# Fitting a nanobody to a bacterial DksA/TraR zinc finger protein

The surface of this bacterial DksA/TraR C4-type zinc finger protein mixes charged side chains with hydrophobic ones. A binder has to cover the greasy groups without stranding a charge away from water or a partner. Here a nanobody meets that problem in rounds of mutation, each made on the running best. All structures and outcomes are computer predictions, not measurements.

Target: MKSINKKRERLAQECRDRLLALKSELINRVREQKKAFSTRPQLTGDEADQTFSIIEEQNLLISQERTQKLLLEIDGALERIVRGTFGICEETEEFIEADRLRLIPWTRLSIEGAEIRDARKKFYAK

Starting nanobody: QVQLVESGGGLVQAGGSLRLSCAASGSIANAEAIGWYRQAPGKQRELVAAIYYTGYIFYADSVKGRFTLSRDNAKNTVYLQMNSLKPEDTAVYYCNVYLDSEYWGQGTQVTVSS

A model of the two together, with the target as the first chain:
């Protein structure tokens, strides 16, 4: 029991460090994207240039939305680490696989839990 | 829905090389994470390598320096270059993409003979 809790504490600390690193990388990526876009000349001499600029802006907004969603997920995972509920699957109430947490440390679901939730969504959506 | 198809597996002598491909039916440019897992018979599935959309790449200790993960967003494909293969690398290799949902491929067999 104590060695299992020690292993889980060590995994949570590893995930916390990765979550903070990912958060820093995401914030830096947004800053660099915003800087690159704002320093680009916005010449409006013809409709083709304006259309291209609109497409670039739409791609930026999509990227920002996904980044914002991921940042919220990261903050949620960090909060679960603080509360001591990190790494417990919300569907099965069992521990989430360690290697899954290493890939997606913000996940709330084990592989089994994700499969259950996906099956539930298909049933009720149809 | 995105479908993933792994290819490039096969039988190879120890010390040899293989390149695995994971082709997606749709765009994976915005995937939050892409991973290669492997599972040997009677063992748990383990993460081998992963790439995050930040560009950060993770490798399991057992494959560091031997495996290289890369991606080609124009082709919606992720690659795992496997060099200096060992018999303990024998497994079914799976591609996993975390995007708007989680997608798994069907797997490709890699067999390394001694």
């Amino acid at each position: 029991m104590k060695s299992i809790n020690k292993k889980r504490e060590r995994l949570a600390q590893e995930c916390r460090d990765r979550l903070l690193a990912l958060k820093s990388e995401l914030i830096n990526r947004v800053r660099e994207q915003k800087k690159a876009f704002s320093t680009r000349p916005q010449l409006t001499g013809d409709e083709a240039d304006q259309t291209f600029s609109i497409i670039e802006e739409q791609n930026l907004l999509i990227s920002q939305e996904r980044t914002q969603k991921l940042l919220l997920e990261i903050d949620g995972a960090l909060e679960r680490i603080v509360r001591g509920t990190f790494g417990i699957c919300e569907e099965t109430e069992e521990f989430i696989e360690a290697d899954r947490l290493r890939l997606i440390p913000w996940t709330r679901l084990s592989i089994e839990g994700a499969e259950i939730r996906d099956a539930r969504k298909k049933f009720y959506a149809k | 829905q995105v479908q993933l198809v792994e290819s490039g597996g096969g039988l190879v002598q120890a010390g040899g090389s293989l390149r695995l491909s994971c082709a997606a039916s749709g765009s994976i440019a915005n995937a939050e994470a892409i991973g290669w897992y492997r599972q040997a018979p009677g063992k748990q599935r383990e993460l081998v390598a992963a790439i995050y959309y930040t560009g950060y790449i993770f490798y399991a200790d057992s494959v560091k320096g031997r495996f290289t993960l890369s991606r080609d967003n124009a082709k919606n494909t992720v690659y795992l270059q496997m060099n200096s293969l060992k018999p303990e690398d024998t497994a079914v290799y799976y591609c996993n993409v975390y995007l708007d949902s989680e997608y798994w491929g069907q797997g490709t067999q890699v067999t390394v003979s001694s």

Numbering runs sequentially along each chain, without an antibody scheme. Mutations are always in the nanobody, whose binding loops are CDR1, CDR2 and CDR3.

## CDR1 and CDR2

Round 1 puts glutamine in place of both Glu32 in CDR1 and Tyr53 in CDR2. The starting design has no reliable placement on the target, so neither has known contacts. Is this a help, a hindrance or neither?

Result: Neither, by prediction. The variant is just as hard to place, and the starting design stays.

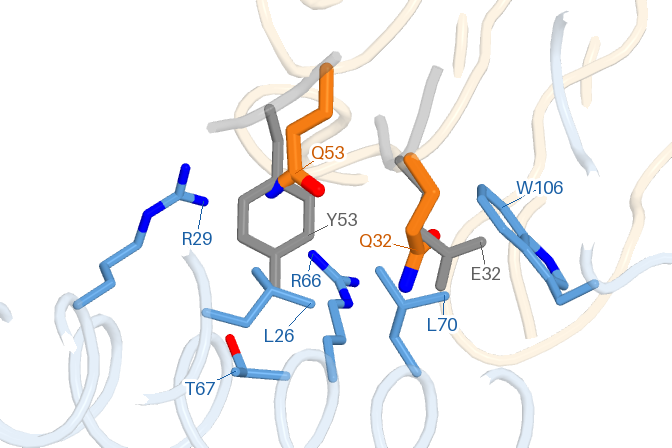
Glutamine in place of Glu32 and Tyr53 near target Arg29 and Trp106, with old side chains gray, new ones orange and target residues blue. Each close-up shows one of several predicted models, with close polar atoms joined by dashes; the description keeps to bonds found in a majority of the models.

Round 2 puts arginine in place of Phe58 in CDR2, also without known contacts. What is the effect on binding?

Result: Positive, in the model, and this becomes the running best. The nanobody now settles on the target, with Arg58 near target Arg18. Like charges repel, so that contact does not explain the gain.

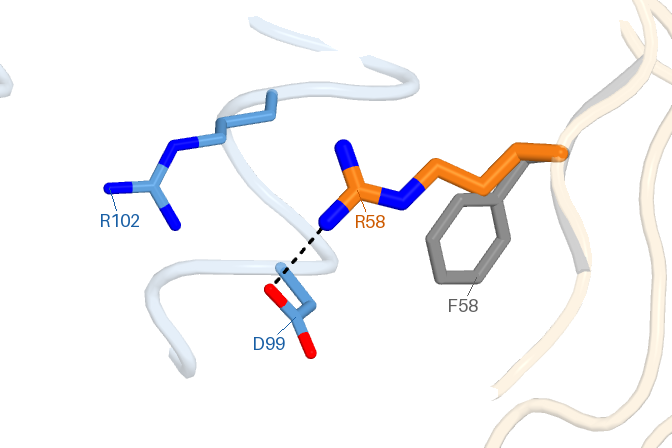
Arginine in place of Phe58, designs superposed, with target Asp99 and Arg102.

## CDR2 and CDR3

Round 3 puts methionine in place of Tyr98 and phenylalanine in place of Glu102, both in CDR3. Tyr98 rests against target Ile104 and Trp106, while Glu102 forms a salt bridge with target Arg100 and a backbone hydrogen bond to target Lys121. Does the pair reduce affinity?

Result: Yes, predicted affinity drops sharply, and the pair is discarded. No dependable pose remains. An aromatic ring and a charge disappear together, so either could be responsible.

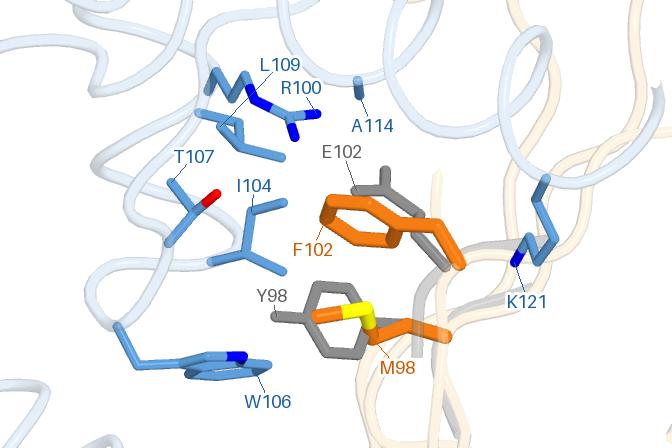
Methionine in place of Tyr98 and phenylalanine in place of Glu102, designs superposed, with target Arg100, Ile104 and Trp106.

Round 4 tries tryptophan in place of Tyr52 in CDR2. The tyrosine lies against target Leu103 and hydrogen bonds to the backbone of target Arg102 and Leu103. Does this push affinity up or down?

Result: Down, by prediction, so Tyr52 stays. Tryptophan reaches target Leu22 and Trp106 but keeps only the hydrogen bond to Leu103. The larger ring probably fits this stretch of the target less well.

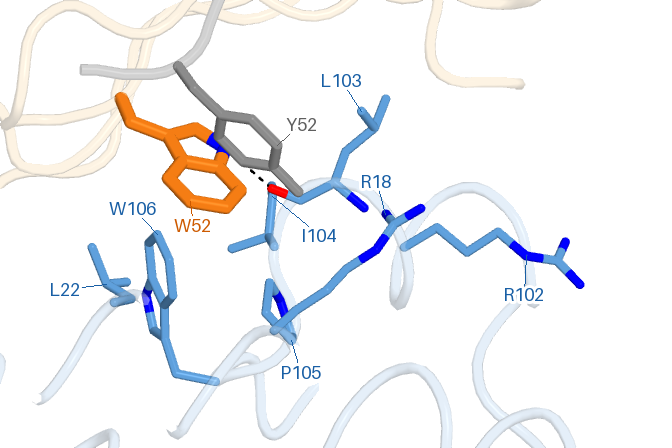
Tryptophan in place of Tyr52, with target Leu22, Arg102, Leu103 and Trp106.

Round 5 puts isoleucine in place of Tyr53, which only grazes target Arg29. If built, would this variant beat the running best?

Result: Probably not; it is predicted to fall short and is dropped. Its placement becomes uncertain, which the tyrosine's faint contact does little to explain.

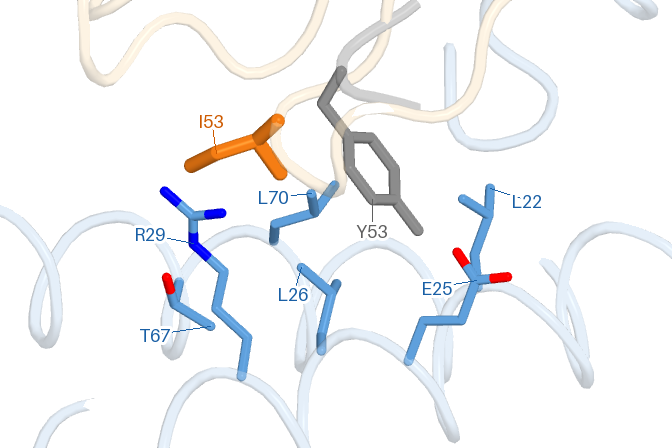
Isoleucine in place of Tyr53, with target Leu22, Leu26 and Arg29.

Round 6 combines serine in place of Arg58, near target Arg18, with glycine in place of Glu102, the partner of target Arg100 and Lys121. How does affinity change?

Result: It is expected to fall, and neither mutation is kept. The model cannot settle on a pose. Losing the salt bridge is a plausible cause, but the arginine from round 2 goes too.

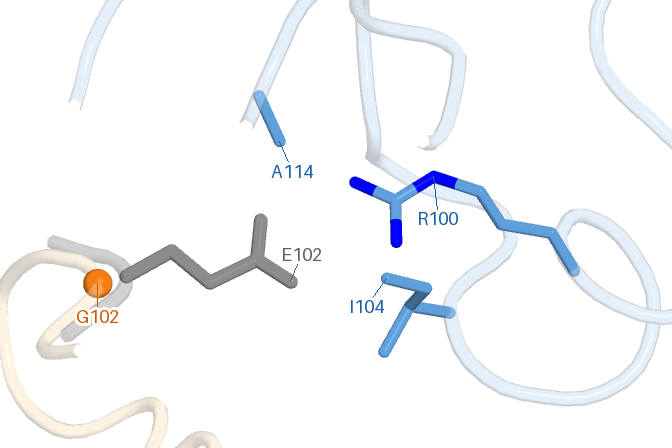
Glycine in place of Glu102, designs superposed, with target Arg100, Ile104 and Ala114.

Round 7 puts leucine in place of Tyr103 in CDR3, which brushes target Asp118 and Lys121. What is the verdict: help, hindrance or neither?

Result: Neither, really, in the prediction, so Tyr103 stays. Leucine makes no lasting contact. Nanobody Asp100 gains a salt bridge with target Lys69, Glu102 loses its backbone hydrogen bond, and Arg58 is no longer beside target Arg18. Position 103 seems peripheral.

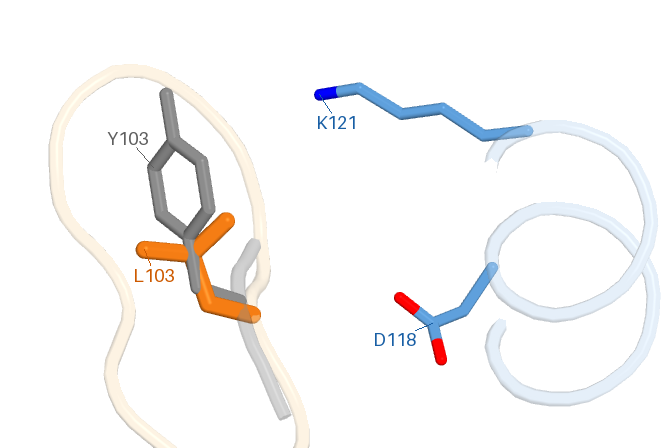
Leucine in place of Tyr103, with target Asp118 and Lys121.

Round 8 tries isoleucine in place of Ala50 in CDR2, which touches target Leu103. What is the effect on binding?

Result: Neutral, as computed, and the running best stands. Isoleucine meets target Ile104 instead, while Tyr52 loses its hydrogen bond to the backbone of target Arg102. The extra bulk seems merely to trade contacts.

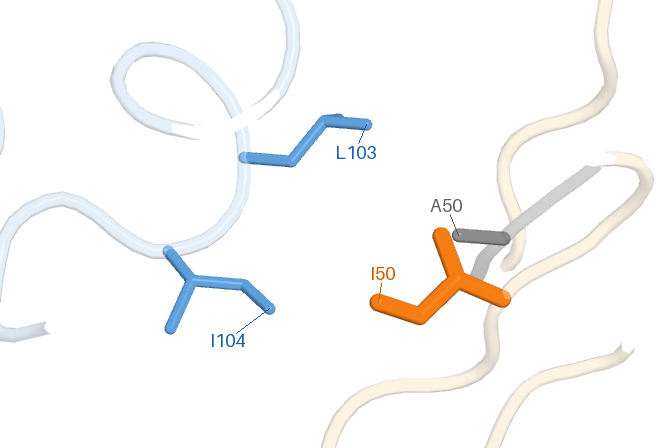
Isoleucine in place of Ala50, with target Leu103 and Ile104.

Round 9 puts lysine in place of Tyr53, at the edge of target Arg29, and isoleucine in place of Glu102, which holds target Arg100 and Lys121. Does this reduce affinity?

Result: Yes, predicted affinity falls steeply, and both are dropped. No trustworthy pose emerges. Lysine may be repelled by Arg29 and isoleucine cannot pair with Arg100, but the effects cannot be separated.

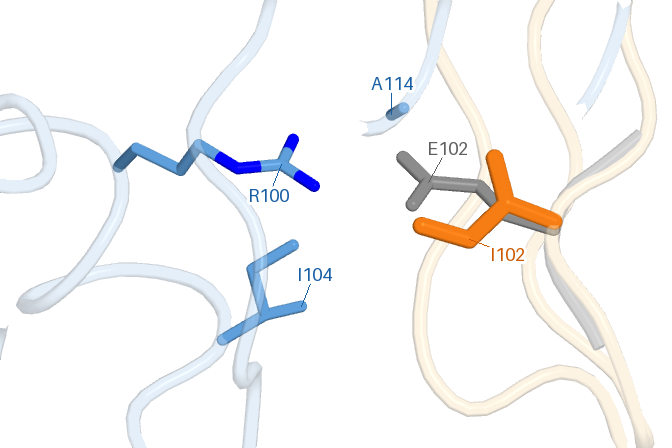
Isoleucine in place of Glu102, designs superposed, with target Arg100, Ile104 and Ala114.

## Around the target's Trp106 loop

Round 10 puts tryptophan in place of Tyr98, which lies against target Ile104 and Trp106. Does affinity go up or down?

Result: Up, in the model, giving a new running best. Trp98 leans on target Trp106, nanobody Asp100 meets target Lys69, and nanobody Gly105 gains a backbone hydrogen bond to target Lys122. Ala50 leaves target Leu103, and Tyr52 loses both hydrogen bonds to the target backbone. The broader ring may cover Trp106 better, though the surrounding shifts could also contribute.

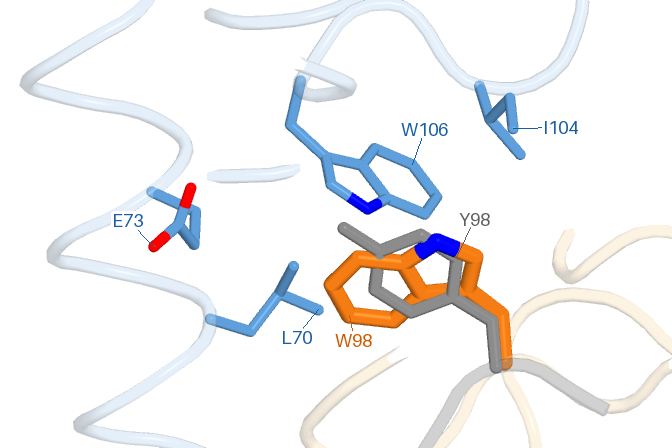
Tryptophan in place of Tyr98, with target Leu70, Ile104 and Trp106.

Round 11 again tries tryptophan in place of Tyr52, which now rests on target Leu103 and Ile104. Would this variant outdo the running best?

Result: Probably not; predicted binding weakens, so Tyr52 remains. Tryptophan touches target Leu103 and hydrogen bonds to its backbone, but the Ile104 contact and the nanobody's Gly105 hydrogen bond are lost. Again the bigger ring seems a poorer fit.

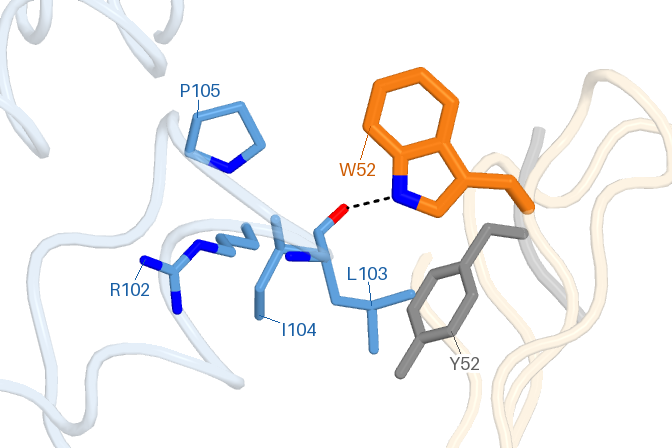
Tryptophan in place of Tyr52, with target Arg102, Leu103 and Ile104.

Round 12 puts arginine in place of Glu32 and leucine in place of Tyr53. Glu32 forms a salt bridge with target Arg29 and touches target Leu70 and Trp106, while Tyr53 now sits against target Leu22 and Trp106. How does affinity change?

Result: It is predicted to plunge, and the pair is discarded. The pose becomes unreliable. Arginine facing Arg29 would turn attraction into repulsion, but losing the tyrosine may matter as much.

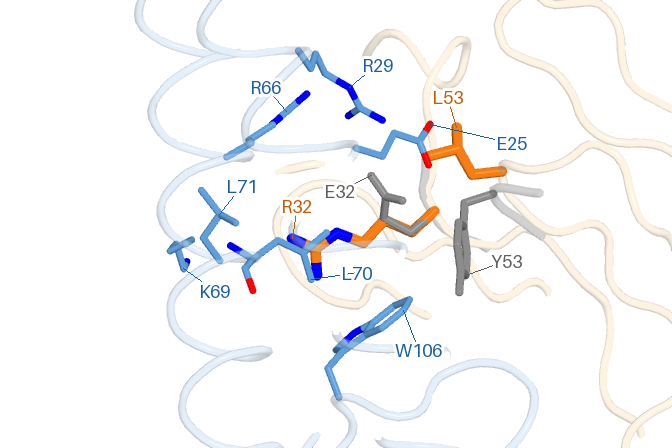
Arginine in place of Glu32 and leucine in place of Tyr53, designs superposed, with target Arg29, Leu70 and Trp106.

Round 13 puts phenylalanine in place of Tyr53, removing only the hydroxyl from the ring beside target Leu22 and Trp106. Is that a help, a hindrance or neither?

Result: A major hindrance, by prediction, so Tyr53 stays. Phenylalanine contacts target Leu22, Leu26 and Arg29 but not Trp106, and Ala50 regains target Leu103. The hydroxyl may help position the ring, although no hydrogen bond to the target is evident for it at this stage.

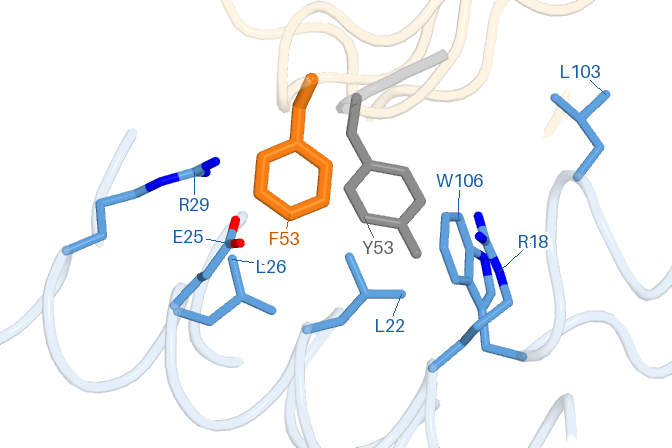
Phenylalanine in place of Tyr53, with target Leu22, Leu26, Arg29 and Trp106.

## Charged residues and their neighbours

Round 14 puts methionine in place of Glu102, the salt bridge partner of target Arg100. What is the effect?

Result: Negative, and strongly so in the model; Glu102 stays. The variant has no convincing pose. Methionine is similar in length but uncharged, so the charge is probably what counts, consistent with rounds 3, 6 and 9.

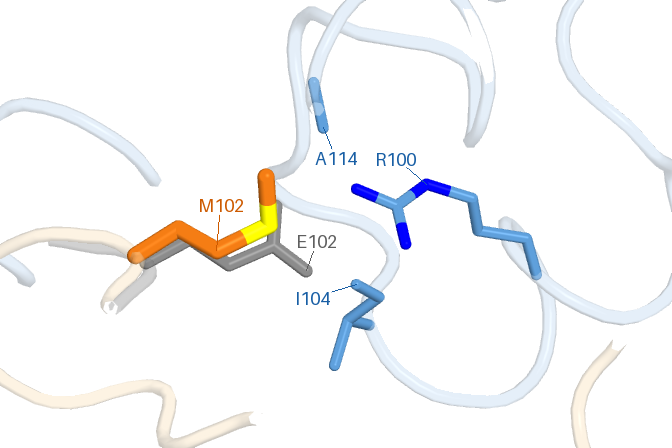
Methionine in place of Glu102, designs superposed, with target Arg100, Ile104 and Ala114.

Round 15 puts methionine in place of Tyr53, next to target Leu22 and Trp106, and tyrosine in place of Arg58, which now pairs with target Asp99 and touches target Leu103. Does this reduce affinity?

Result: Yes, computed affinity drops a long way, and neither is kept. The placement is again uncertain. Removing either the tyrosine or the salt bridge could account for it.

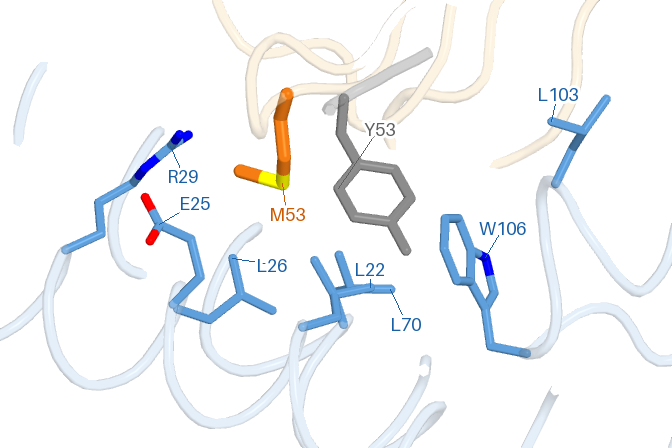
Methionine in place of Tyr53, with target Leu22, Leu26 and Trp106.

Round 16 tries lysine in place of Arg58, which contacts target Asp99 and Leu103. Is affinity pushed up or down?

Result: Up, by prediction, and Lys58 joins the running best. It keeps the salt bridge with target Asp99 and gives up the Leu103 contact. Positive charge appears to suit this spot, but the contacts do not show why lysine does better.

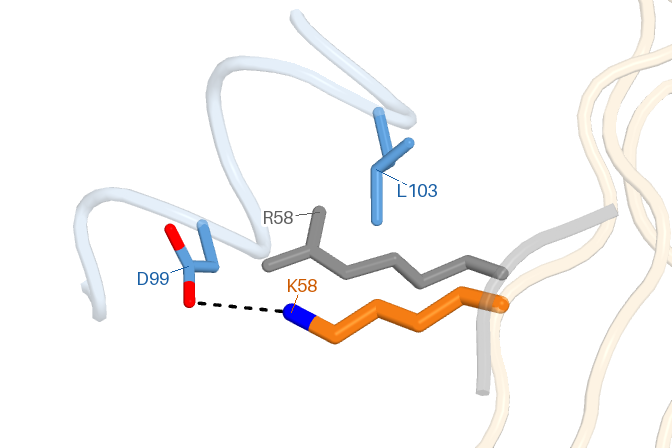
Lysine in place of Arg58, with target Asp99 and Leu103.

Round 17 puts tyrosine in place of Glu32 and glycine in place of Ala50. Glu32 pairs with target Arg29 and touches target Leu70 and Trp106, while Ala50 has no persistent contact. Would this variant beat the running best?

Result: Most likely yes, the model predicts, and both are kept. Tyr32 lies against target Leu26, Leu70 and Trp106 and hydrogen bonds to target Thr67, while Gly50 just grazes target Leu103. Nanobody Ala33 and Leu47 gain contact with Leu103, and Leu47 also meets target Asp99. Nanobody Tyr52, Tyr53 and Tyr56 lose target Ile104, Trp106 and Leu103, respectively. The ring may suit this hydrophobic patch, and glycine may allow a closer approach, but neither is tested alone.

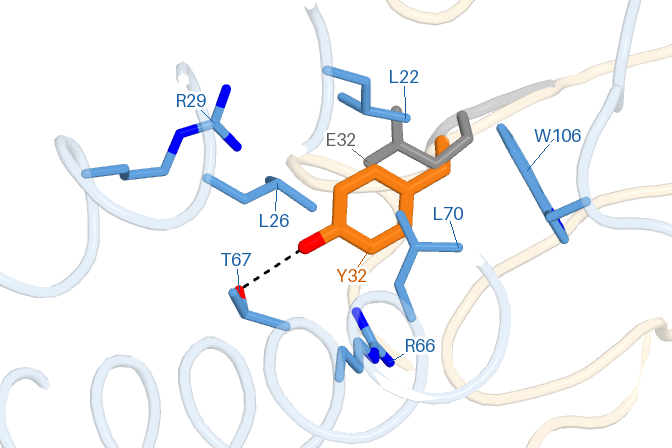
Tyrosine in place of Glu32, with target Leu26, Thr67, Leu70 and Trp106.

## The whole interface

The overall best is the round 17 design, carrying Tyr32, Gly50, Lys58 and Trp98. It has a confidently modelled interface and is predicted to bind far better than the start.

Its sequence: QVQLVESGGGLVQAGGSLRLSCAASGSIANAYAIGWYRQAPGKQRELVAGIYYTGYIKYADSVKGRFTLSRDNAKNTVYLQMNSLKPEDTAVYYCNVWLDSEYWGQGTQVTVSS

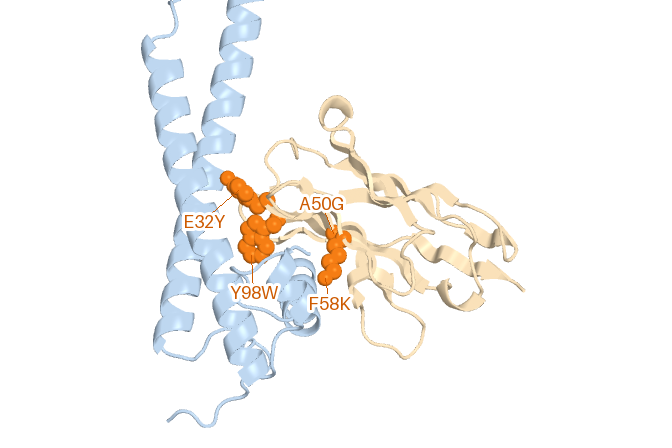
The final complex, with the target pale blue, the nanobody pale orange and side chains that differ from the start as orange spheres.

The predictions favor aromatic cover for the target's hydrophobic patch: Trp98 on target Ile104 and Trp106, and Tyr32, introduced together with Gly50, on target Leu26, Leu70 and Trp106. They favor tyrosine at nanobody position 52, against target Arg18, Arg102 and Leu103. They also favor it at 53, where it ends up touching target Leu22 and hydrogen bonding to the backbone of target Arg18.

Around that patch, they favor complementary charge, most clearly nanobody Glu102 opposite target Arg100. Lysine is preferred at 58, although its salt bridge is not among the final contacts. Nanobody Asp100 pairs with target Lys69 and framework Arg45 with target Glu115, while framework Tyr37 hydrogen bonds to target Arg100; these three are never varied.

Leucine at nanobody position 103 and isoleucine at 50 make little predicted difference. The changes the predictions disfavor are tryptophan at 52, an uncharged side chain at 102, and a hydrophobic substitute for Tyr53, even one as similar as phenylalanine.